# Reshaping a minibinder against a sensor histidine kinase

The starting design was an 85-residue minibinder with three helices, and the predictions could not settle on where it sat against its target, a two-component sensor histidine kinase from the Terrabacteria group. The target sequence may represent just one domain of that protein.

Target: MKKKNNILNLVNEIINDRENEEAIKEFAKTIPSIITMHRAVYEEMKKQKYTEEQSFKFASDYILGQLFIANQNRNKGID

Starting binder: SSEEFISAPYFLLLSKLLAADAIDIGEDDEEEEEEILEYVADNARRYFRNYVEYLRENGSPSSSPEIRKLERWYRRFMDILREDD

The predicted pose of the binder on its target:
């Protein structure tokens, strides 16, 4: 309970930080969609009979990989 | 200008959101919760380290306000995960 509340408070602080640049704030607004996608992948893995640990790790790696690829494409898209 | 600095904050935010979600999943099992939190911590540590190396290789000063803010939030996040007892 204590760690969960502390993590949630920190997340809210980061999302609402007035010192963040507009681009960071706009990306942060996509976080609910990212969480939805993470859960969708996680639930599909469970439907395919993977263990809880396997499903969570795969979903997490998938989402983080997609964010990394999207960030690289955004940098290239500046051209 | 800020676009190249975004990836580390977003990875740290994602790591924190995954940790909050994992706490919900493993709330009743302290051993499972610790395993999930350690996994999230490893992911956050890996992405933060890679981003700092990227900035150093691309000539960014280690004292930039954006880097200091990211390091402060990363440190607070890791302190929460390592909280004793």
């Amino acid at each position: 309970m204590k760690k969960k509340n502390n993590i949630l408070n920190l997340v809210n602080e980061i999302i609402n930080d007035r010192e963040n640049e507009e681009a960071i704030k706009e990306f942060a607004k996509t976080i609910p969609s990212i969480i939805t996608m993470h859960r969708a992948v996680y639930e599909e893995m469970k439907k395919q009979k993977y263990t809880e640990e396997q499903s969570f790790k795969f979903a997490s790696d998938y989402i983080l990989g997609q964010l990394f690829i999207a960030n690289q494409n955004r940098n290239k898209g500046i051209d | 200008s800020s676009e190249e600095f975004i990836s580390a904050p977003y990875f740290l935010l994602l790591s924190k959101l995954l940790a909050a979600d994992a706490i919900d999943i493993g709330e009743d099992d302290e051993e499972e919760e610790e395993e999930i939190l350690e996994y999230v911590a490893d992911n956050a540590r890996r992405y933060f380290r890679n981003y700092v190396e990227y900035l150093r290789e691309n000539g960014s000063p280690s004292s930039s306000p954006e880097i200091r803010k990211l390091e402060r939030w990363y440190r607070r996040f890791m302190d929460i995960l390592r909280e004793d007892d």

Nothing was measured in a lab, so every structure and outcome here is a computed prediction. Each step was compared with the parent, meaning the best design up to that point, and its substitutions carried forward only if it outperformed that parent.

## Step 1: S2I, I23S and L81Y

These substitutions changed binder S2 in the N-terminal loop, I23 in helix 1 and L81 in helix 3, none of which had a dependable partner. The variant underperformed in silico and was dropped. Its placement was also uncertain, so contacts could not explain the loss.

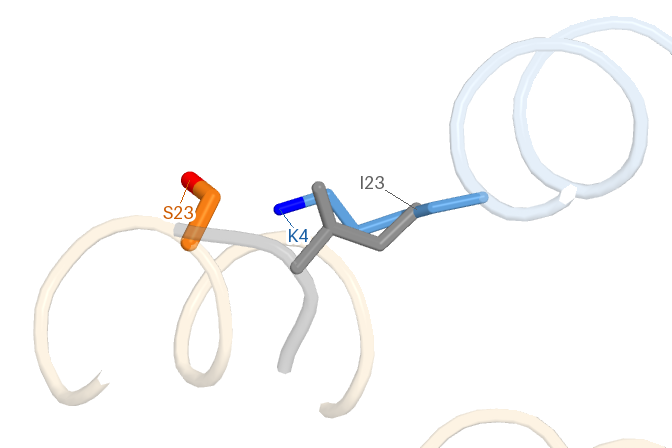
I23S near target K4, with the old binder overlaid on the new pose, the old side chain in gray, the new one in orange and target residues in blue. Here and below, any dashes link polar atoms that lie close in one sampled model; the description keeps to bonds found in a majority of the models.

## Step 2: D21Y

Binder D21 in helix 1, with no assignable contacts, became tyrosine. In silico, the result was about level with the parent. Trading a small acid for an aromatic ring left the docking unresolved, and aspartate stayed.

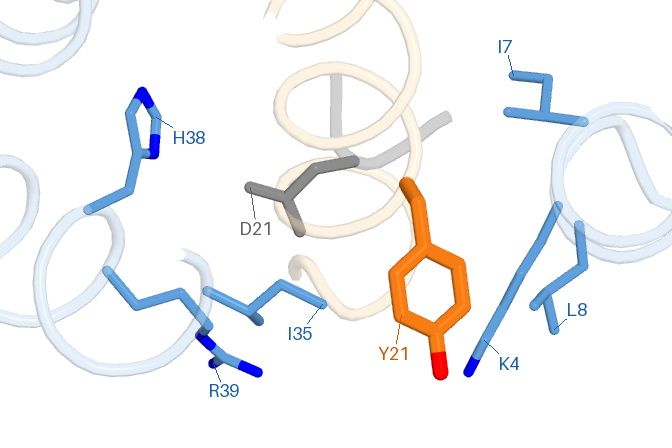
D21Y with target K4, I7, L8, I35, H38 and R39.

## Step 3: I25M

Flexible methionine replaced the branched I25 in binder helix 1, whose partners were unknown. The variant roughly matched the parent in silico and was not kept. This exchange of hydrophobic shapes produced no clear binding mode.

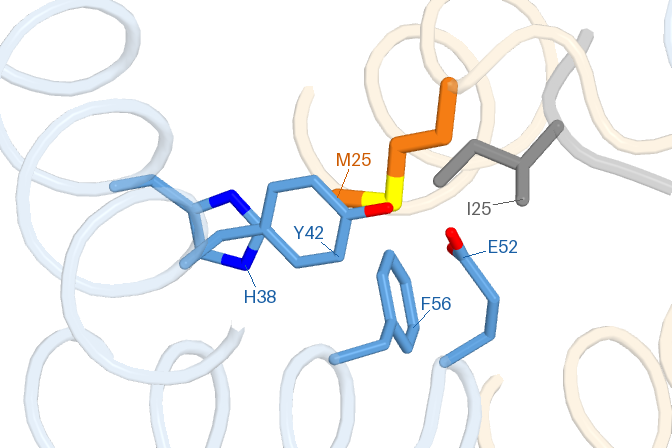
I25M alongside target H38, Y42, E52 and F56.

## Step 4: I80V

In binder helix 3, I80 had no reliable position against the target and was shortened to valine. This underperformed in silico, so isoleucine remained. Without a trustworthy complex, the cost of removing a methyl group could not be traced to any contact.

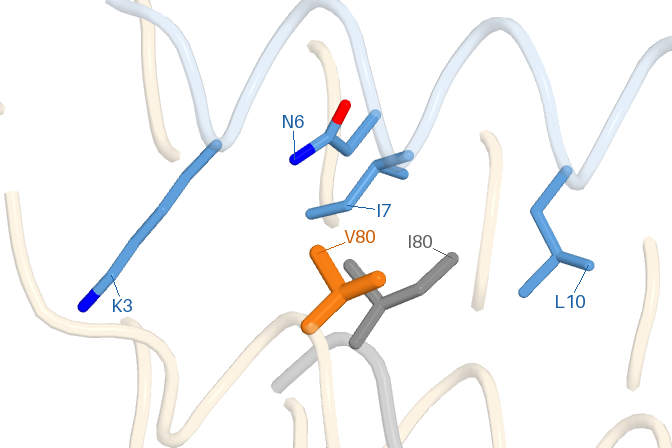
I80V with target K3, N6, I7 and L10.

## Step 5: L18I and V40K

Binder L18 in helix 1 became isoleucine and V40 in helix 2 became lysine; neither had established contacts. The pair underperformed in silico and was discarded. Docking stayed ambiguous. A beta-branched residue in a helix or a charge at a hydrophobic position could each have hurt.

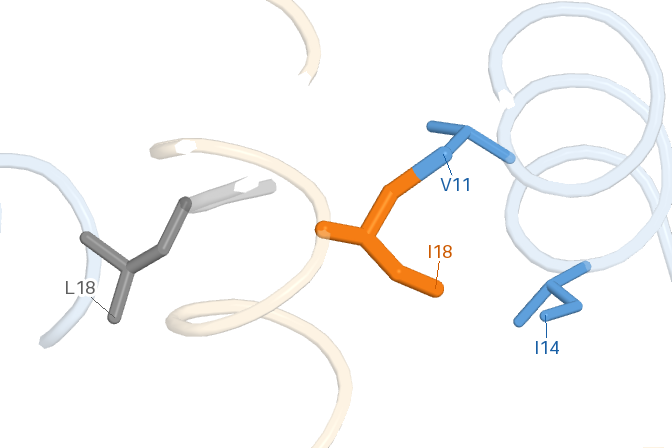
L18I near target V11 and I14, with the old binder superimposed on the new pose.

## Step 6: K16M and D21E

Two charged residues in binder helix 1 changed, K16 to methionine and D21 to the longer glutamate. Neither had defined partners beforehand. The variant outperformed the parent in silico by a wide margin and replaced it.

The binder now had a definite placement. M16 lay against target I7, L10, V11 and I14, while E21 just grazed target R39 and F56. Offering an uncharged side chain to that hydrophobic helix face was the likely benefit, although this step did not separate the substitutions.

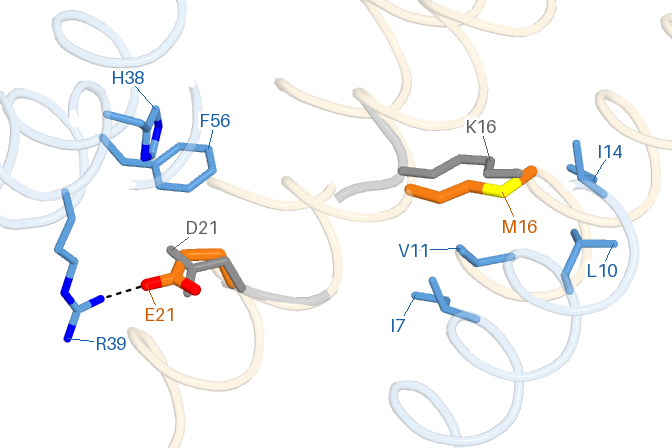
K16M and D21E with target I7, L10, V11, I14, H38, R39 and F56.

## Step 7: E4Y, L18H and E21Y

All three sites lay in binder helix 1. E4 had brushed target N71 and N75, L18 had packed against target H38 and F56, and E21 had only skimmed target R39 and F56. The combination underperformed badly in silico and was rejected.

Y4 found no stable partner, H18 met target S60, and Y21 took over target H38 and F56. Binder A20 and Y39 also lost contacts. Polar histidine may have suited the site poorly, or the ring at 21 may have displaced its neighbor.

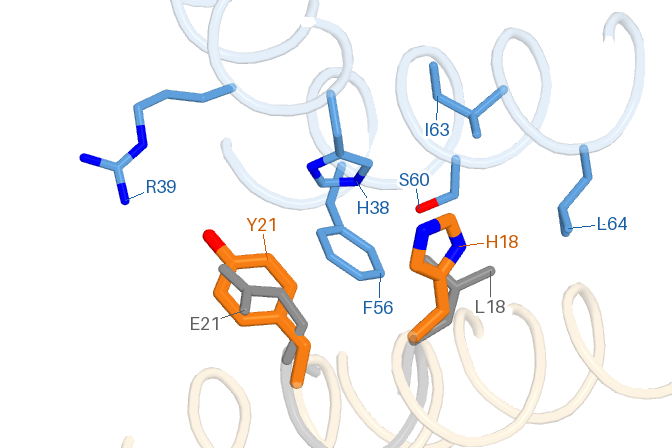
L18H and E21Y among target H38, R39, F56, S60, I63 and L64.

## Step 8: E32A and L37Y

In binder helix 2, E32 had rested against target E52 despite their like charges and hydrogen-bonded to the backbone of target E53. L37 had lightly touched target K3. With alanine and tyrosine in their places, the design underperformed in silico, and the parent stood.

A32 scarcely reached target E52, Y37 leaned on target K3, and binder F5 picked up target N71. Losing the packing and hydrogen bond at 32 may have outweighed any relief from repulsion, but the tyrosine could also have been responsible.

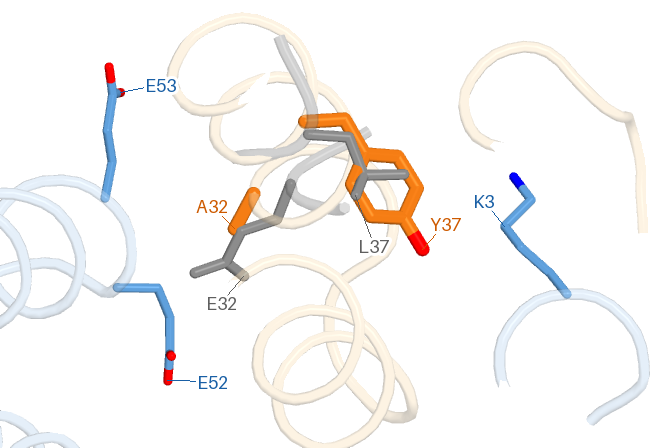
E32A and L37Y with target K3, E52 and E53.

## Step 9: S1K and I36S

The binder's terminal S1 had no consistent contact, whereas I36 in helix 2 had packed against target E53 and F56. Changing them to lysine and serine made little difference in silico, and neither was retained.

K1 stayed free and S36 still met target F56. Binder Y10 and L14 gained contacts while A20 and Y39 lost some, so a small rearrangement may have offset the smaller side chain.

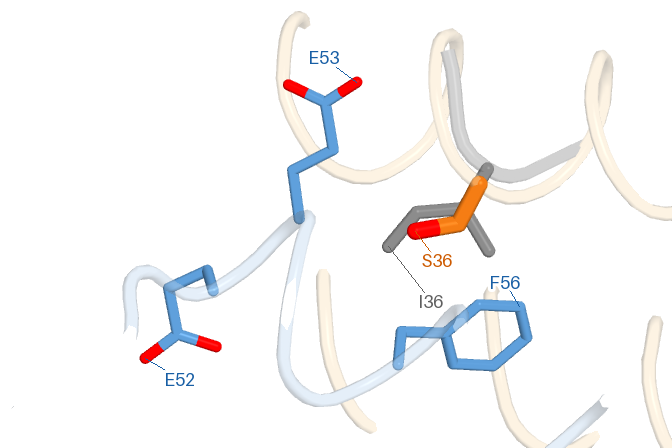
I36S beside target E52, E53 and F56.

## Step 10: I36V, L37I and E83F

Binder helix 2 had met target E53 and F56 through I36 and grazed target K3 through L37. In the binder's tail, E83 had made a backbone hydrogen bond to that same lysine. The triple substitution underperformed in silico and was set aside.

V36 kept its partners, but I37 and F83 had no lasting ones, and binder I6, A20 and Y39 each lost packing. A looser hold near the target's N-terminus was one plausible cause.

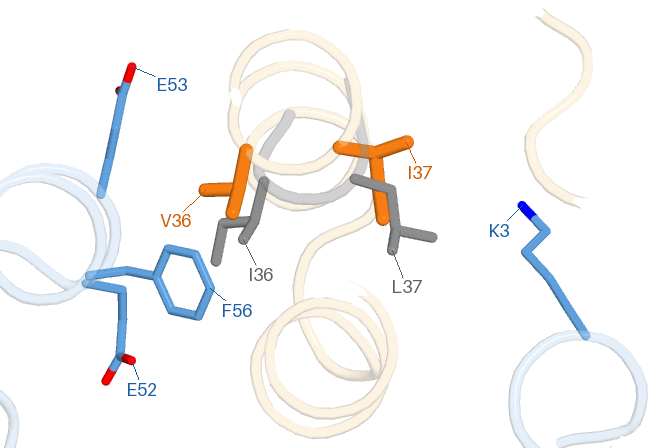
I36V and L37I with target K3, E52, E53 and F56.

## Step 11: A20I

A20 in binder helix 1 had touched only target K4. Enlarging it to isoleucine gave a design that outperformed the parent in silico and became the new parent.

I20 kept target K4 and also reached target I7 and L8. The larger hydrophobic side chain probably filled spare room one turn from binder M16, extending the same nonpolar patch.

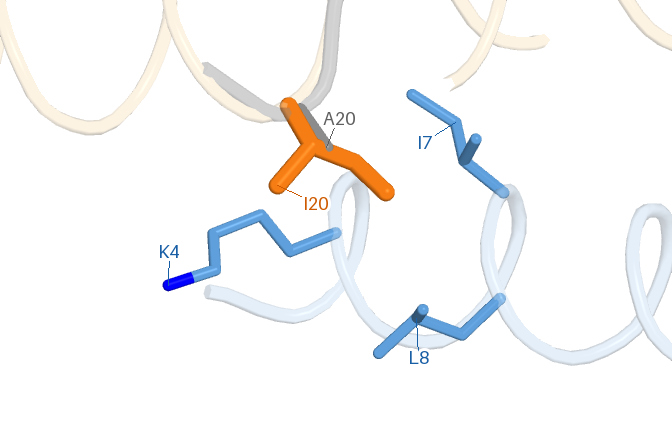
A20I against target K4, I7 and L8.

## Step 12: M16W

Tryptophan replaced M16 in binder helix 1, which had nestled among target I7, L10, V11 and I14. In silico this underperformed severely, and methionine stayed.

Of those partners, W16 retained only I14. Contacts shifted elsewhere too, with gains at binder E21 and W73 and losses at P9 and Y10. The rigid ring was probably too bulky for a site that accommodated a slim, flexible chain, suggesting that shape mattered alongside hydrophobicity.

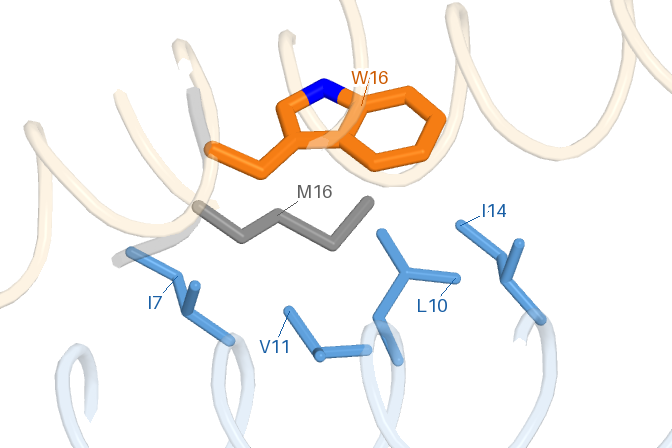
M16W with target I7, L10, V11 and I14.

## Step 13: S7V, E32L and I36F

S7 in binder helix 1 had made glancing contact with target A23. In helix 2, E32 had touched target E52 and hydrogen-bonded to the target E53 backbone, while I36 had rested on target E53 and F56. Together the substitutions outperformed the parent in silico, and all were carried forward.

V7 packed against target L67, F68 and N71, L32 against target E52, and F36 against target E52 and F56. Nearby, binder Y10 shifted onto target A23 and I24, F11 gained target L67, and P9 lost contacts. Added hydrophobic coverage, removal of an acid facing an acid, and aromatic pairing could all have helped; none was tested alone.

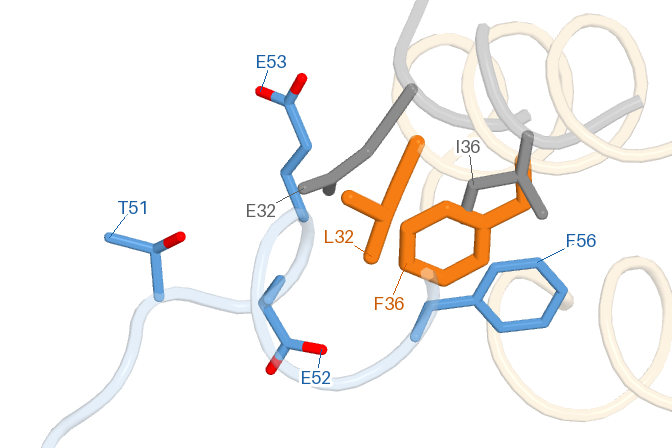
I36F and E32L near target T51, E52, E53 and F56.

## Step 14: A22F, F36M and K69H

Each binder helix received a substitution. A22 had touched target F56, F36 had covered target E52 and F56, and K69 had formed salt bridges with D17 and E19 in a target loop. The variant underperformed heavily in silico and was abandoned.

F22 reached target H38 and F56, M36 kept only target F56, and H69 had no steady partner. Binder V7, F11 and L13 lost hydrophobic contacts. Histidine, shorter and mostly neutral, was probably a poor match for the acidic loop, though crowding at 22 or the missing ring at 36 could have contributed.

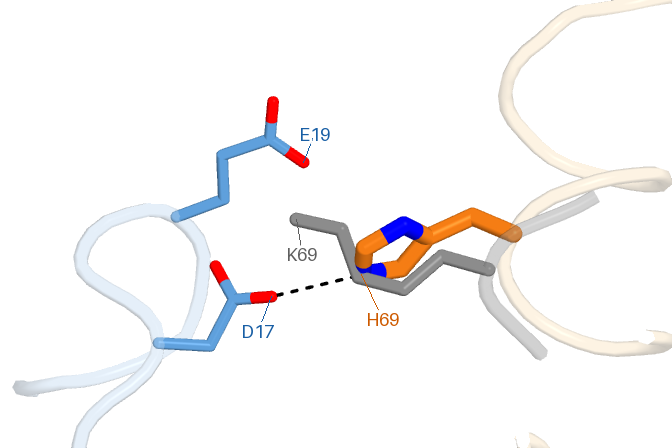
K69H beside target D17 and E19.

## Step 15: S2L, I25L and Y39H

Binder S2, in the opening loop, had no regular partner, and I25 in helix 1 had lain against target Y42 and F56. Y39 in helix 2 had packed along target F56, K57 and D61, hydrogen-bonding to D61. This set underperformed in silico and was not adopted.

L2 remained unengaged and L25 added target R39. H39 kept target K57 and the hydrogen bond but lost target F56. Despite some gains elsewhere, binder F11 and L14 also lost aromatic partners, so poorer hydrophobic packing may explain the decline.

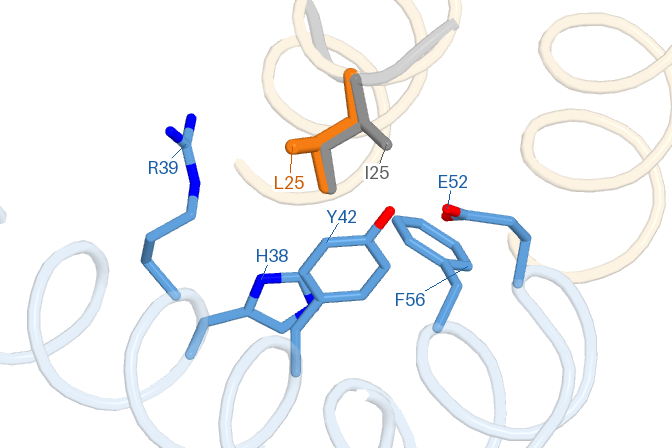
I25L with target H38, R39, Y42, E52 and F56.

## Step 16: M16K, I25L and F36M

In binder helix 1, M16 had contacted target I7, L10, V11 and I14, and I25 had contacted target Y42 and F56. F36 in helix 2 had met target E52 and F56. The variant underperformed in silico by a large margin, leaving the parent in place.

K16 touched the same residues as methionine, but L25 lost target F56, M36 lost target E52, and binder L14 and L18 shed hydrophobic contacts. Burying a charge at 16 was a likely cost, consistent with step 6, though again it was not isolated. Unchanged neighbors need not mean equally suitable chemistry.

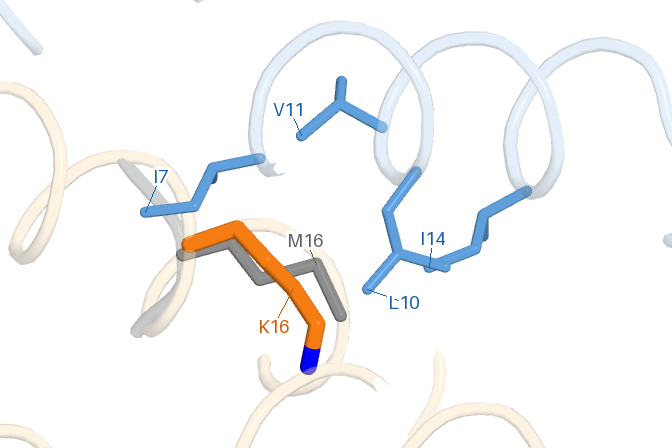
M16K against target I7, L10, V11 and I14.

## Step 17: Y39H

Y39 in binder helix 2, which had spanned target F56, K57 and D61 and hydrogen-bonded to D61, became histidine on its own. The design sharply underperformed in silico, so tyrosine was kept.

H39 again preserved target K57 and the hydrogen bond while losing target F56. Binder L13 and N43 gained contacts, but V7 and L14 lost some. Tyrosine's larger ring apparently helped seat the binder in a way the hydrogen bond alone could not. The contacts did not clearly explain why the loss was milder in step 15.

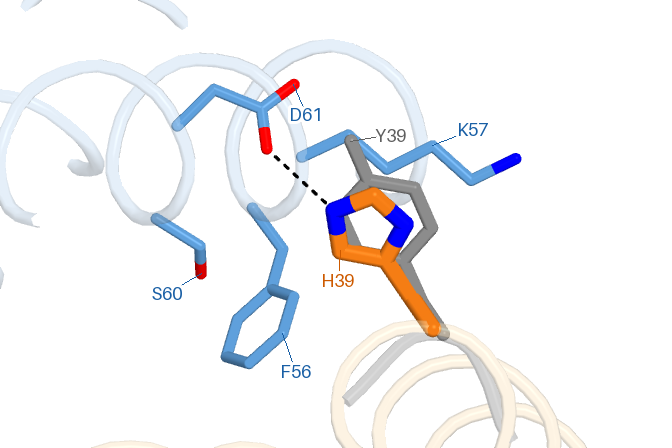
Y39H with target F56, K57, S60 and D61.

## Step 18: E3P and Y10M

Early in binder helix 1, E3 had hydrogen-bonded to target N75, and Y10 had sat against target A23, I24, F27 and L67. The proline and methionine version underperformed in silico and was dropped.

P3 merely brushed target N71, M10 no longer reached target I24, and binder E21 lost its hydrogen bond to target H38. Either the missing hydrogen bonds or the reduced coverage at 10 could account for the result.

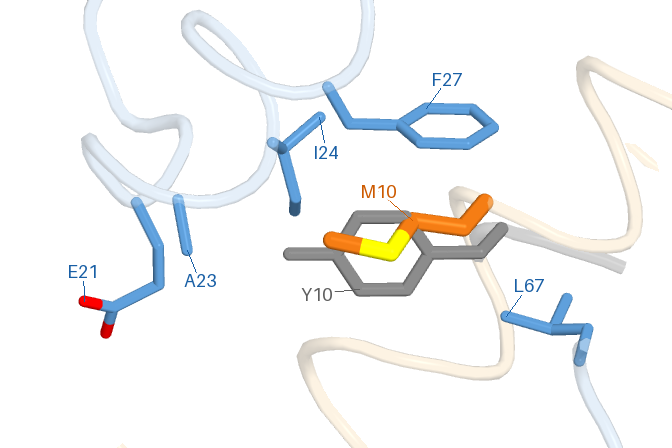
Y10M among target E21, A23, I24, F27 and L67.

## The resulting design

The best design came from step 13 and carried S7V, K16M, A20I, D21E, E32L and I36F. It far outperformed the starting design in silico and had a confidently predicted interface.

Final binder: SSEEFIVAPYFLLLSMLLAIEAIDIGEDDEELEEEFLEYVADNARRYFRNYVEYLRENGSPSSSPEIRKLERWYRRFMDILREDD

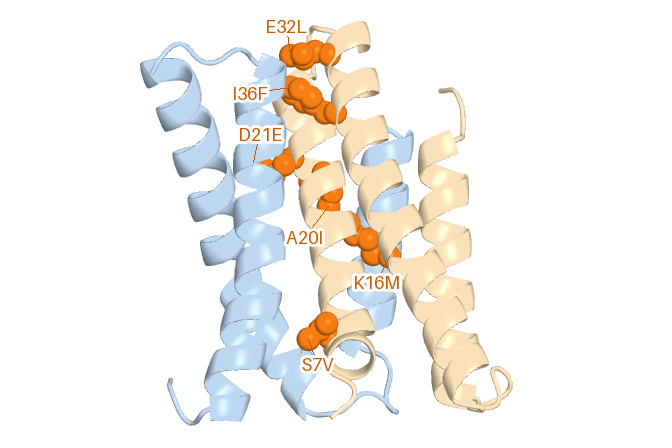
The whole final complex, with the target in pale blue, the binder in pale orange and side chains that differ from the start as orange spheres.

## What this target wants from a binder

Above all, the predictions favored a long hydrophobic face on binder helix 1. M16 and I20 covered the target's I7, L8, L10, V11 and I14, with a flexible, uncharged chain preferred at 16 and isoleucine preferred over alanine at 20. Binder V7, Y10, F11, L13, L14, L17 and L18 continued that face toward target F27, I31, I34, I63, L64, L67 and F68, although none was tested individually.

Target F56 formed a second center, surrounded by binder A22, I25, F36, Y39 and V40. Tyrosine at 39 had the clearest support, combining ring packing with a hydrogen bond to target D61. Phenylalanine at 36 and an uncharged leucine at 32 were favored only as part of a group, and serine at 36 had been tolerated earlier.

Around the edges, the best model paired opposite charges: binder E21 with target R39, binder D24 with target K4, binder K69 with target D17 and E19, and binder R76 with target E13. Binder W73, F77 and I80 added packing along the target's first helix.

The predictions argued most directly against tryptophan at 16, histidine at 39 and, in the starting design, valine at 80. Evidence from combined substitutions also suggested avoiding a charge at 16, a polar residue at 18 and the loss of lysine at 69.